# A helical minibinder against ribosomal protein eS6

The target is small ribosomal subunit protein eS6 from Natrinema, possibly one domain of it: MASFTVVVGDPESGSSYQLEAEEQDANRFMGKSIGEEVDGGSVGLDGYTLEITGGSDEAGRPLNGEVGGPNLTQVLMKGRQTGYHPKRDGERRRITVRGREISDAVAQVNASIAERGSTDVDDLLGEGGDDDE

The starting binder has 74 residues: SVVKKLLKEIREIFDNGEIITPDELVKFIEDFYEENKDDRVYEIYMNFYILAKQGNTKEQLRIYFEIVVKKYLQ

Modelled complex:
Amino acid sequence: MASFTVVVGDPESGSSYQLEAEEQDANRFMGKSIGEEVDGGSVGLDGYTLEITGGSDEAGRPLNGEVGGPNLTQVLMKGRQTGYHPKRDGERRRITVRGREISDAVAQVNASIAERGSTDVDDLLGEGGDDDE
Amino acid sequence: SVVKKLLKEIREIFDNGEIITPDELVKFIEDFYEENKDDRVYEIYMNFYILAKQGNTKEQLRIYFEIVVKKYLQ
Repeated sequence: MASFTVVVGDPESGSSYQLEAEEQDANRFMGKSIGEEVDGGSVGLDGYTLEITGGSDEAGRPLNGEVGGPNLTQVLMKGRQTGYHPKRDGERRRITVRGREISDAVAQVNASIAERGSTDVDDLLGEGGDDDE
Repeated sequence: SVVKKLLKEIREIFDNGEIITPDELVKFIEDFYEENKDDRVYEIYMNFYILAKQGNTKEQLRIYFEIVVKKYLQ
């Protein structure tokens, strides 16, 4: 009974679309990892190809593209490393992340349009891009 | 609690309708952590940072934020 939100970003328009994948459609994401492609028909975008860019589990732990498999692990990470904030600090800590592979533990999948279909996204979604919310 | 205060401020940022970039959001949370040292705040900060580094959009972070709210406010 896998289900999760799929948030698709369109790099051409800058728009994002909140979509849902349930049961059979969610299964098309299962076993795929960040960086892999999924047929857009899985979320109503027939003819499109999506690339998985990230995601999160139900406890808010993000998927990390550098960690294999679908399981939780701890990684030692530092905070933002920019010349804008070149400060000494103790920000080196272990953070629990989830591996890059989509599983039934995932609550949100982030994706980007990798190849466009012949029909506009708004037309494919059928509801004029206007959900009742 | 300090976590509830942070989450309220993040929601206000999203709700105000202003355009904010993922990096600007992460910097806000970083600054909040510097003034309010708390392990849970650090975890929230780093989780948003990981997602922002992956190139996730503001909307992708906004939807993710609701997962965070559910975890800490329920």

The site spans target strands and loops. Binder helix 2 lies against target Arg80, helix 3 covers target Pro62, Met77 and Ile95, and helix 4 reaches target Val7, Gly60 and Gln108. Every structure and outcome here comes from computational prediction, with nothing measured. Each mutant is made from the current lead and compared with it.

## Across the binding helices

Do Lys27Pro, Tyr42Phe and Asn47Val do anything to binding?

Result: Yes, they greatly weaken predicted binding. The mutant cannot be placed reliably. Lys27 lay against target Arg80, while Tyr42 and Asn47 hydrogen-bonded to the target backbone. Proline may also distort helix 2.

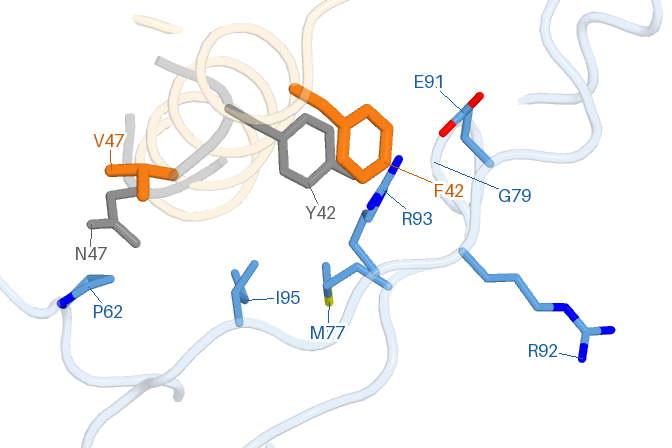
Tyr42Phe and Asn47Val near target Pro62, Arg93 and Ile95, with old side chains gray, new ones orange and target residues blue. These views use one predicted model apiece and draw its polar contacts as dashes; the discussion ignores those that don't recur across predictions.

Does a mutant with Glu34Tyr, Ile63Val and Lys71Arg bind less or more avidly?

Result: More avidly, by prediction, and it becomes the current lead. Tyr34 grazes target Arg88, where glutamate had no lasting contact. Val63 still sits on target Val7, Gln18 and Gln108, and Arg71 keeps the backbone hydrogen bond to target Ala59. Such similar contacts leave the gain unexplained.

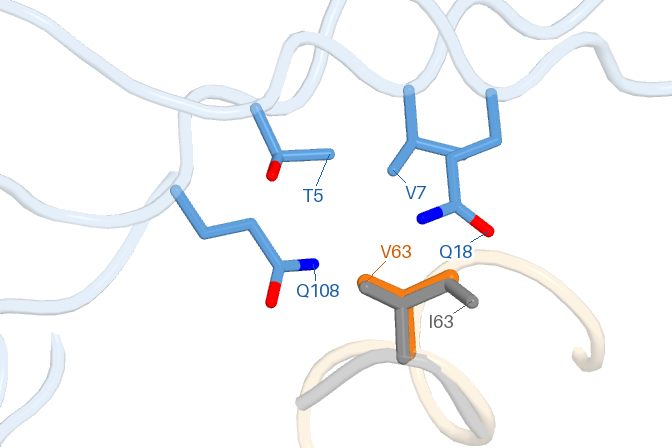
Ile63Val beside target Val7, Gln18 and Gln108.

Would Tyr34Phe with Thr57Asn make a stronger or weaker candidate?

Result: Stronger, the prediction suggests, so both carry forward. Phe34 rests against target Glu91, and Asn57 preserves the hydrogen bond to target Ser16. Binder Gln54 and Asn56 gain hydrogen bonds to the backbone of target Gly65 and Thr53, respectively, which may reflect closer seating.

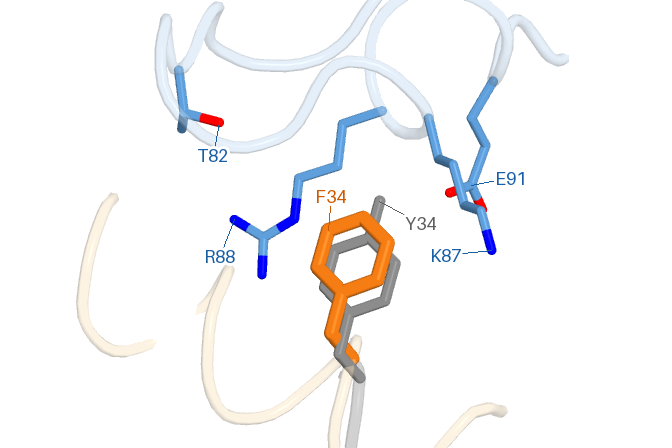
Tyr34Phe near target Arg88 and Glu91.

## Around target Pro62, Met77 and Ile95

Do Met46Arg, Leu51Val and Tyr64Met affect binding?

Result: Yes, predicted binding falls sharply. Met46 spread across target Met77, Lys78, Gly79 and Ile95, but arginine keeps only Met77, and its charge probably suits this greasy patch poorly. Val51 still meets target Pro62. Met64 loses tyrosine's hold on target Ser56 and Gly60.

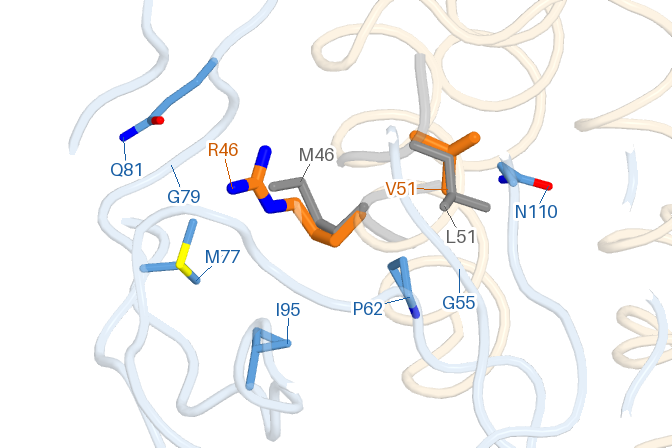
Met46Arg and Leu51Val near target Pro62, Met77 and Ile95.

Is binding less or more avid with Tyr42Val and Tyr64Asp?

Result: Far less avid, as modelled. No dependable binding arrangement emerges. Tyr42 covered target Arg93 and Ile95, and Tyr64 covered target Ser56 and Gly60. The short replacements presumably cannot fill the space these rings occupied.

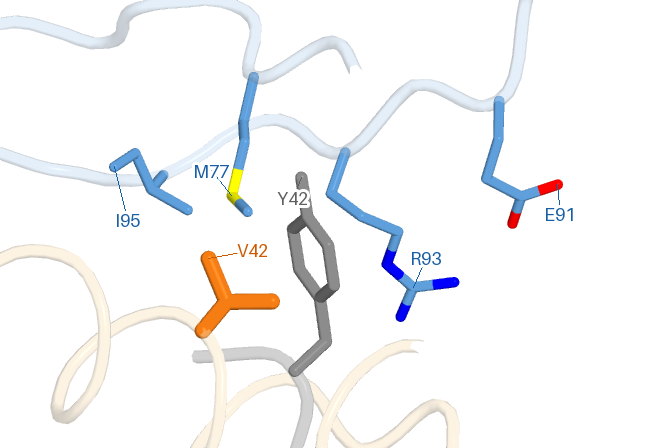
Tyr42Val beside target Arg93 and Ile95.

Would Glu30Lys, Ile50Asn and Gln54Met give a stronger or weaker candidate?

Result: Much weaker, it seems from the prediction. The binder's placement becomes uncertain. Lysine reverses the charge that paired with target Arg80, asparagine puts a polar group where isoleucine met target Pro62 and Met77, and methionine cannot reproduce glutamine's hydrogen bonds to the target backbone. Any of these could be responsible.

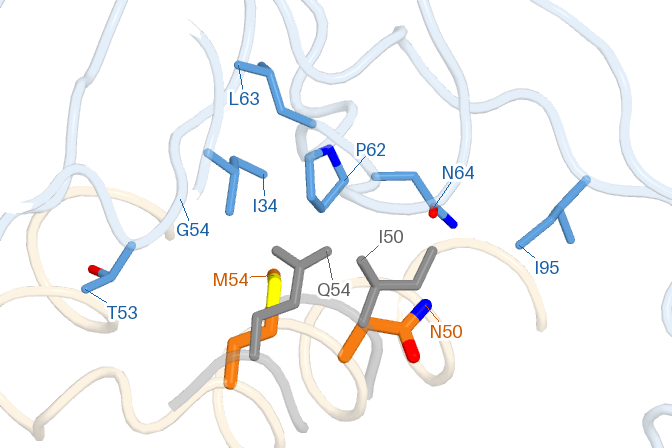
Gln54Met and Ile50Asn near target Pro62, Leu63 and Asn64.

Do Asn47Tyr, Tyr49Asp and Ile50Trp alter binding?

Result: Yes, they weaken it greatly in the prediction. Tyr47 reaches target Ile95 and Thr96, Asp49 forms a salt bridge with target Arg80, and Trp50 adds target Asn64. But the binder shifts, perhaps to accommodate the new rings, and its Glu30, Tyr33 and Gln54 lose bonds to target Arg80, Arg93 and Gly65, respectively. New contacts can cost established ones.

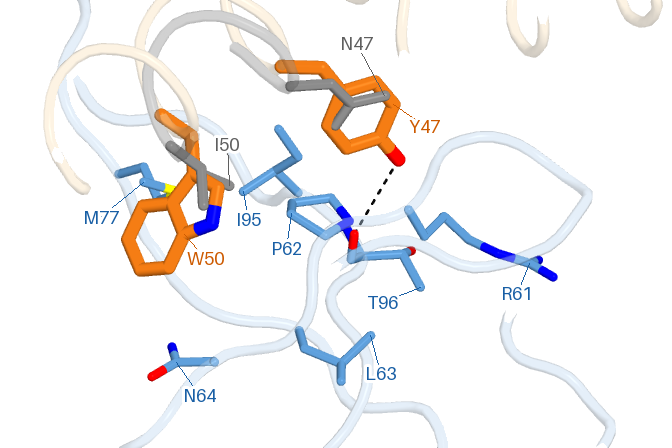
Ile50Trp and Asn47Tyr near target Pro62, Met77 and Ile95.

## The rim and the target's Gly60 loop

Does a mutant with Ile19Val, Lys53Asn and Glu59Lys bind less or more avidly?

Result: Less avidly, by prediction. Val19 brushes target Glu133, and Asn53 gives up a faint contact with target Glu66. Lys59 stays on target Ser16 and pairs with Asp130 in the target's acidic, possibly mobile tail. Meanwhile binder Gln54 and Asn56 lose their backbone bonds to target Gly65 and Thr53, which may matter more.

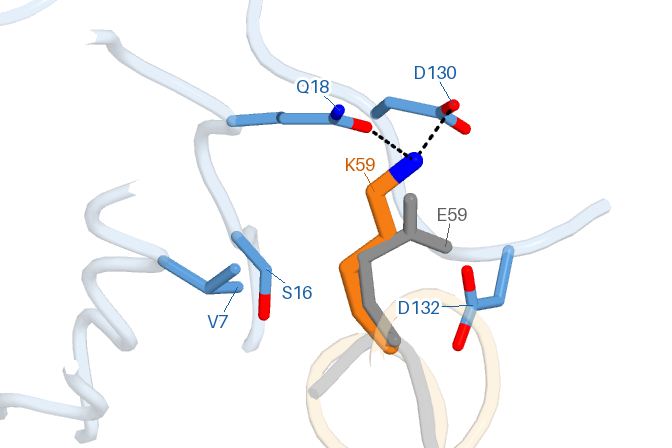
Glu59Lys near target Ser16, Asp130 and Asp132.

Would Ile20Lys, Asn47Gly and Phe65His yield a stronger or weaker candidate?

Result: Stronger, as computed, and this mutant becomes the current lead. Positions 20 and 65 have no stable target contact before or after. Gly47 surrenders the hydrogen bond to target Gly60 and only skims Pro62, while binder Ile67 gains target Gln108. Removing a side chain may let the helices settle closer, though the contacts do not establish why this helps.

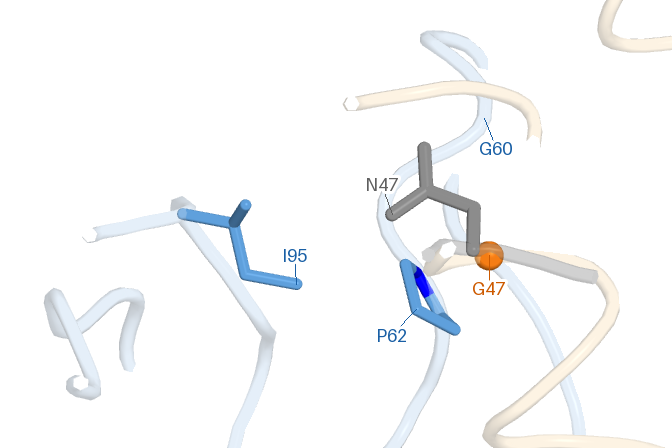
Asn47Gly near target Gly60, Pro62 and Ile95.

## Helix 4 and its neighbours

Do Asp23Asn, Asn56Ser and Gln60Lys do anything to binding?

Result: Yes, the expected binding is far weaker. The mutant finds no well-defined position. Asp23 had no persistent contact in the current lead, but Asn56 bonded to target Thr53 and Asn110, and Gln60 to the backbone of target Val7 and Ala111. An amide both donates and accepts hydrogen bonds, whereas lysine's side chain only donates, and serine may be too short.

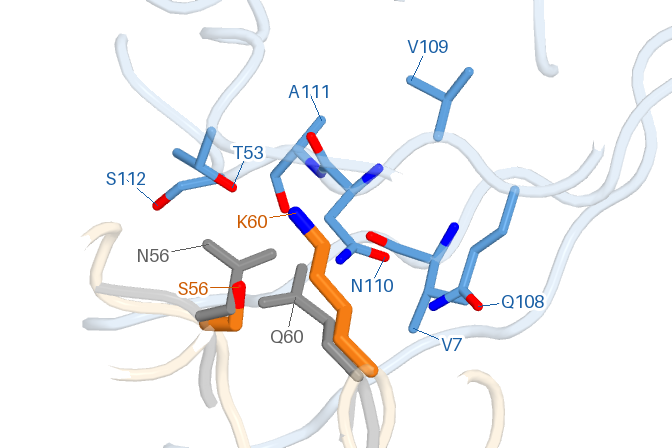
Gln60Lys and Asn56Ser, overlaid on the earlier design's pose, near target Val7, Thr53, Asn110 and Ala111.

Is binding less or more avid with Tyr49Phe and Tyr64Phe?

Result: Less avid, the prediction says. Tyr49 lay against target Met77 and Arg80, whereas Phe49 only grazes Met77. Phe64 still covers target Ser56 and Gly60 but lacks the hydroxyl that bonded to the Gly60 backbone. One or both hydroxyls appear useful.

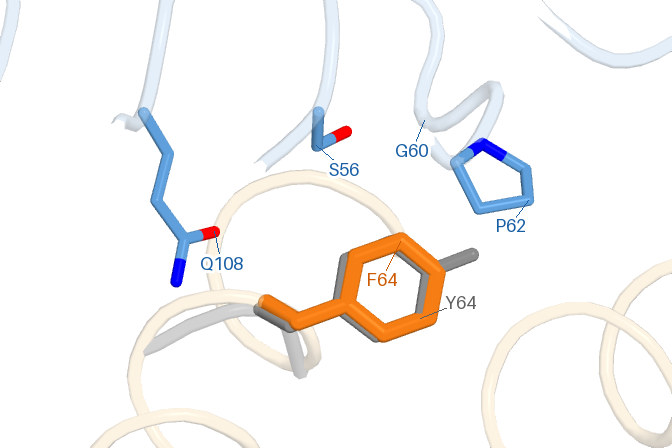
Tyr64Phe beside target Ser56 and Gly60.

Would restoring the starting residues through Asn57Thr and Arg71Lys make a stronger or weaker candidate?

Result: Weaker, as modelled. Thr57 now only brushes target Ser16, where asparagine made a hydrogen bond. Lys71 holds target Ala59 as arginine did. Farther off, binder Lys37 loses its salt bridge to target Glu91 and binder Ile50 leaves target Asn64, so the cause may not be local.

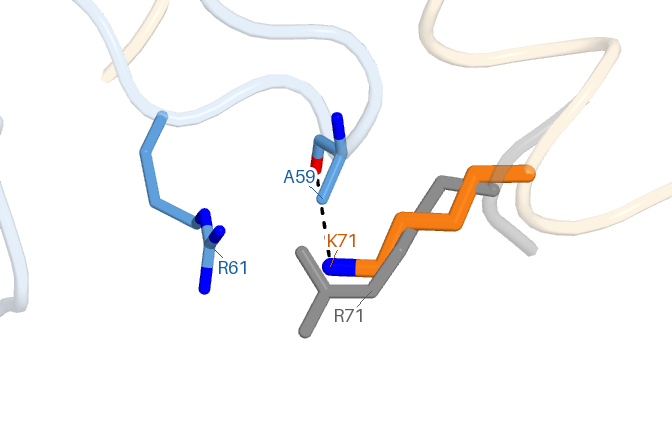
Arg71Lys beside target Ala59 and Arg61.

Do Lys27Trp and Gln60Trp affect binding?

Result: Yes, predicted binding drops steeply. No trustworthy complex forms. Lys27 had only slight contact with target Tyr84, making position 60 the likelier cause: tryptophan is bulky and cannot copy glutamine's bridge between target Val7 and Ala111.

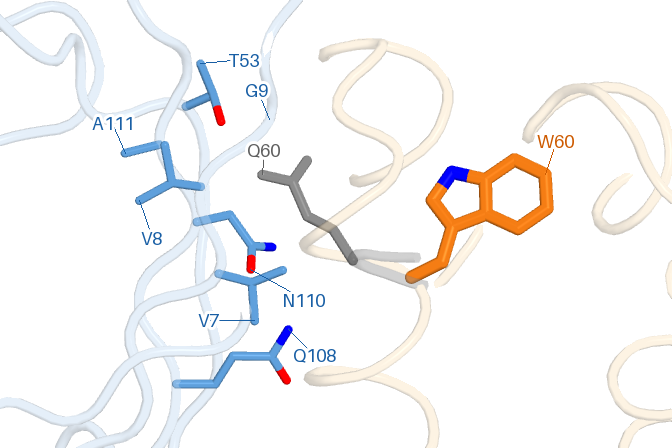
Gln60Trp, overlaid on the earlier design's pose, near target Val7, Asn110 and Ala111.

## The Arg80 flank and the target backbone

Does a mutant with Asp23Met, Gln54His and Ile67Thr bind less or more avidly?

Result: Less avidly, by prediction. Met23 adds only a glancing contact with target Arg80. His54 keeps the backbone bond to target Gly65 but drops the one to Leu63, perhaps because a ring is less adaptable than glutamine. The smaller Thr67 retains target Glu58 and loses Gln108.

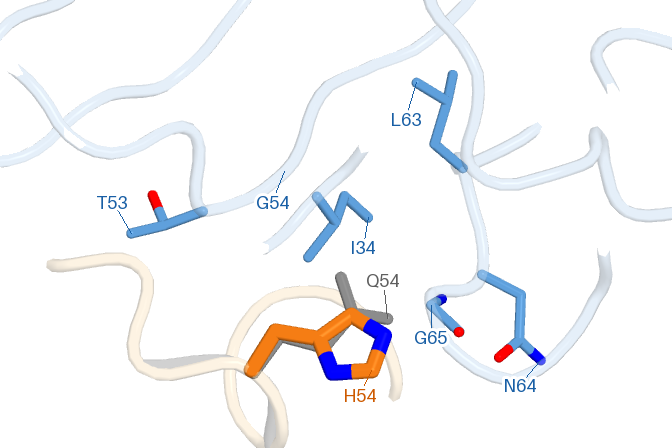
Gln54His near target Leu63, Asn64 and Gly65.

Would Ile19Val, Phe34Glu and Tyr45Trp give a stronger or weaker candidate?

Result: Neither; it is predicted to be about equivalent, and the current lead stays. Position 19 remains out of contact. Glu34 replaces packing against target Arg88 with a salt bridge, and Trp45 trades a faint touch on target Arg80 for packing against His85. Binder Lys37 loses target Glu91. This edge seems tolerant, although gains and losses could cancel.

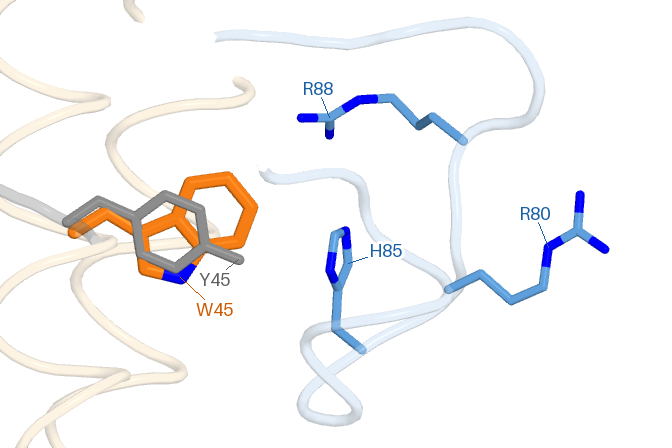
Tyr45Trp near target Arg80, His85 and Arg88.

Do Val26Phe and Arg71Lys alter binding?

Result: Yes, they weaken predicted binding greatly. Phe26 still meets target Arg80, and Lys71 still bonds to target Ala59, so the contacts do not explain the drop. Arg71Lys cost less when paired with Asn57Thr, which casts suspicion on the bulk of Phe26.

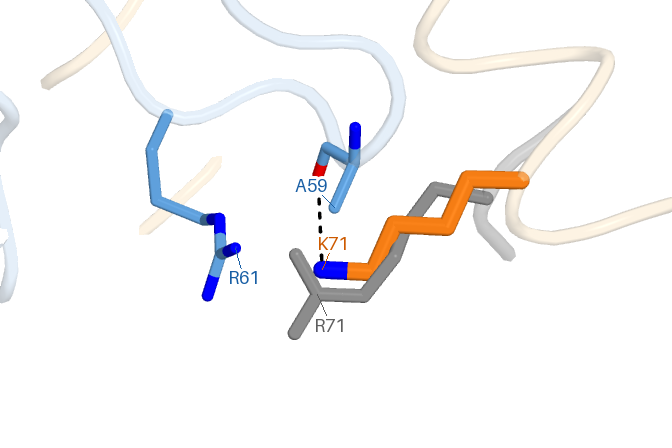
Arg71Lys near target Ala59 and Arg61.

Is binding less or more avid with Tyr49Met and Gln60Asp?

Result: Less avid, as computed. Met49 leaves target Arg80 and only skims Met77 and Lys78. Asp60 keeps target Asn110 and its own backbone's bond to target Gln108, but loses the bonds to Val7 and Ala111, probably because it is shorter and lacks an amide donor.

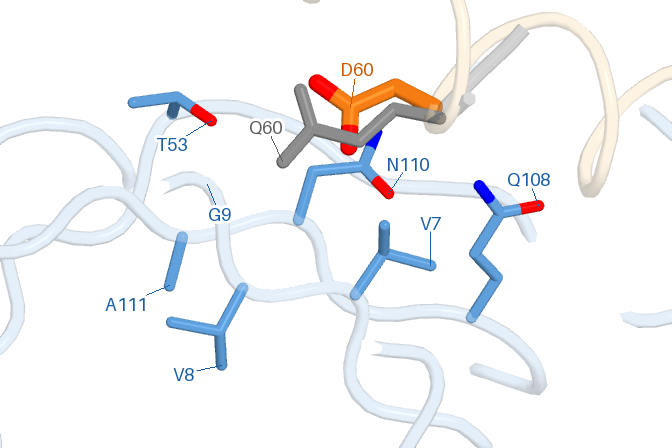
Gln60Asp near target Val7, Gln108, Asn110 and Ala111.

## What the target wants

The best design overall has this sequence: SVVKKLLKEIREIFDNGEIKTPDELVKFIEDFYFENKDDRVYEIYMGFYILAKQGNNKEQLRVYHEIVVKRYLQ

It carries Ile20Lys, Glu34Phe, Asn47Gly, Thr57Asn, Ile63Val, Phe65His and Lys71Arg. Its modelled interface is confident, and it is predicted to bind far better than the start.

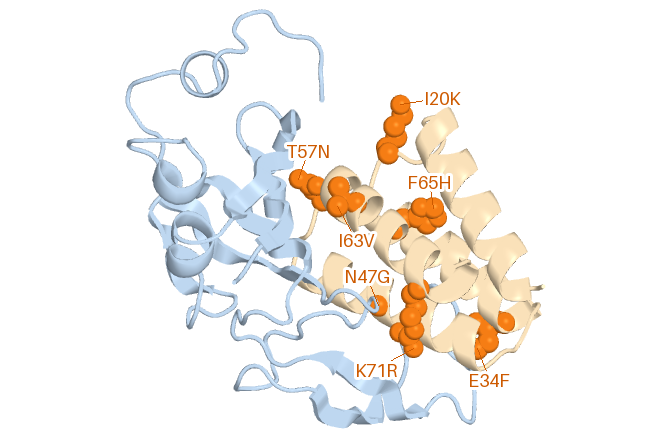
The final complex, with the target pale blue, the binder pale orange and side chains that differ from the start as orange spheres.

Because changes always came in groups, preferences at single positions are inferences. The predictions favor a hydrophobic centre, with binder Met46, Ile50 and Leu51 over target Pro62, Met77 and Ile95, and little bulk at binder position 47. They favor tyrosines around it: binder Tyr42 on target Arg93 and Ile95, Tyr49 on target Met77 and Arg80, and Tyr64 on target Ser56 and Gly60.

They also favor amides that reach the target's exposed backbone, namely binder Gln54, Asn56 and especially Gln60, with Asn57 bonding to target Ser16. Along helix 4, the preferred design places Val63 and Ile67 against target Gln108, and Arg71 at target Ala59. Acidic binder residues Glu30 and Asp39 face target Arg80 and Arg93, while binder positions 34 and 45 appear more forgiving.

The predictions discourage charged or polar residues in the hydrophobic centre, large rings at binder positions 26, 47, 50 and 60, proline within helix 2, and new salt bridges gained at the expense of hydrogen bonds to the target backbone.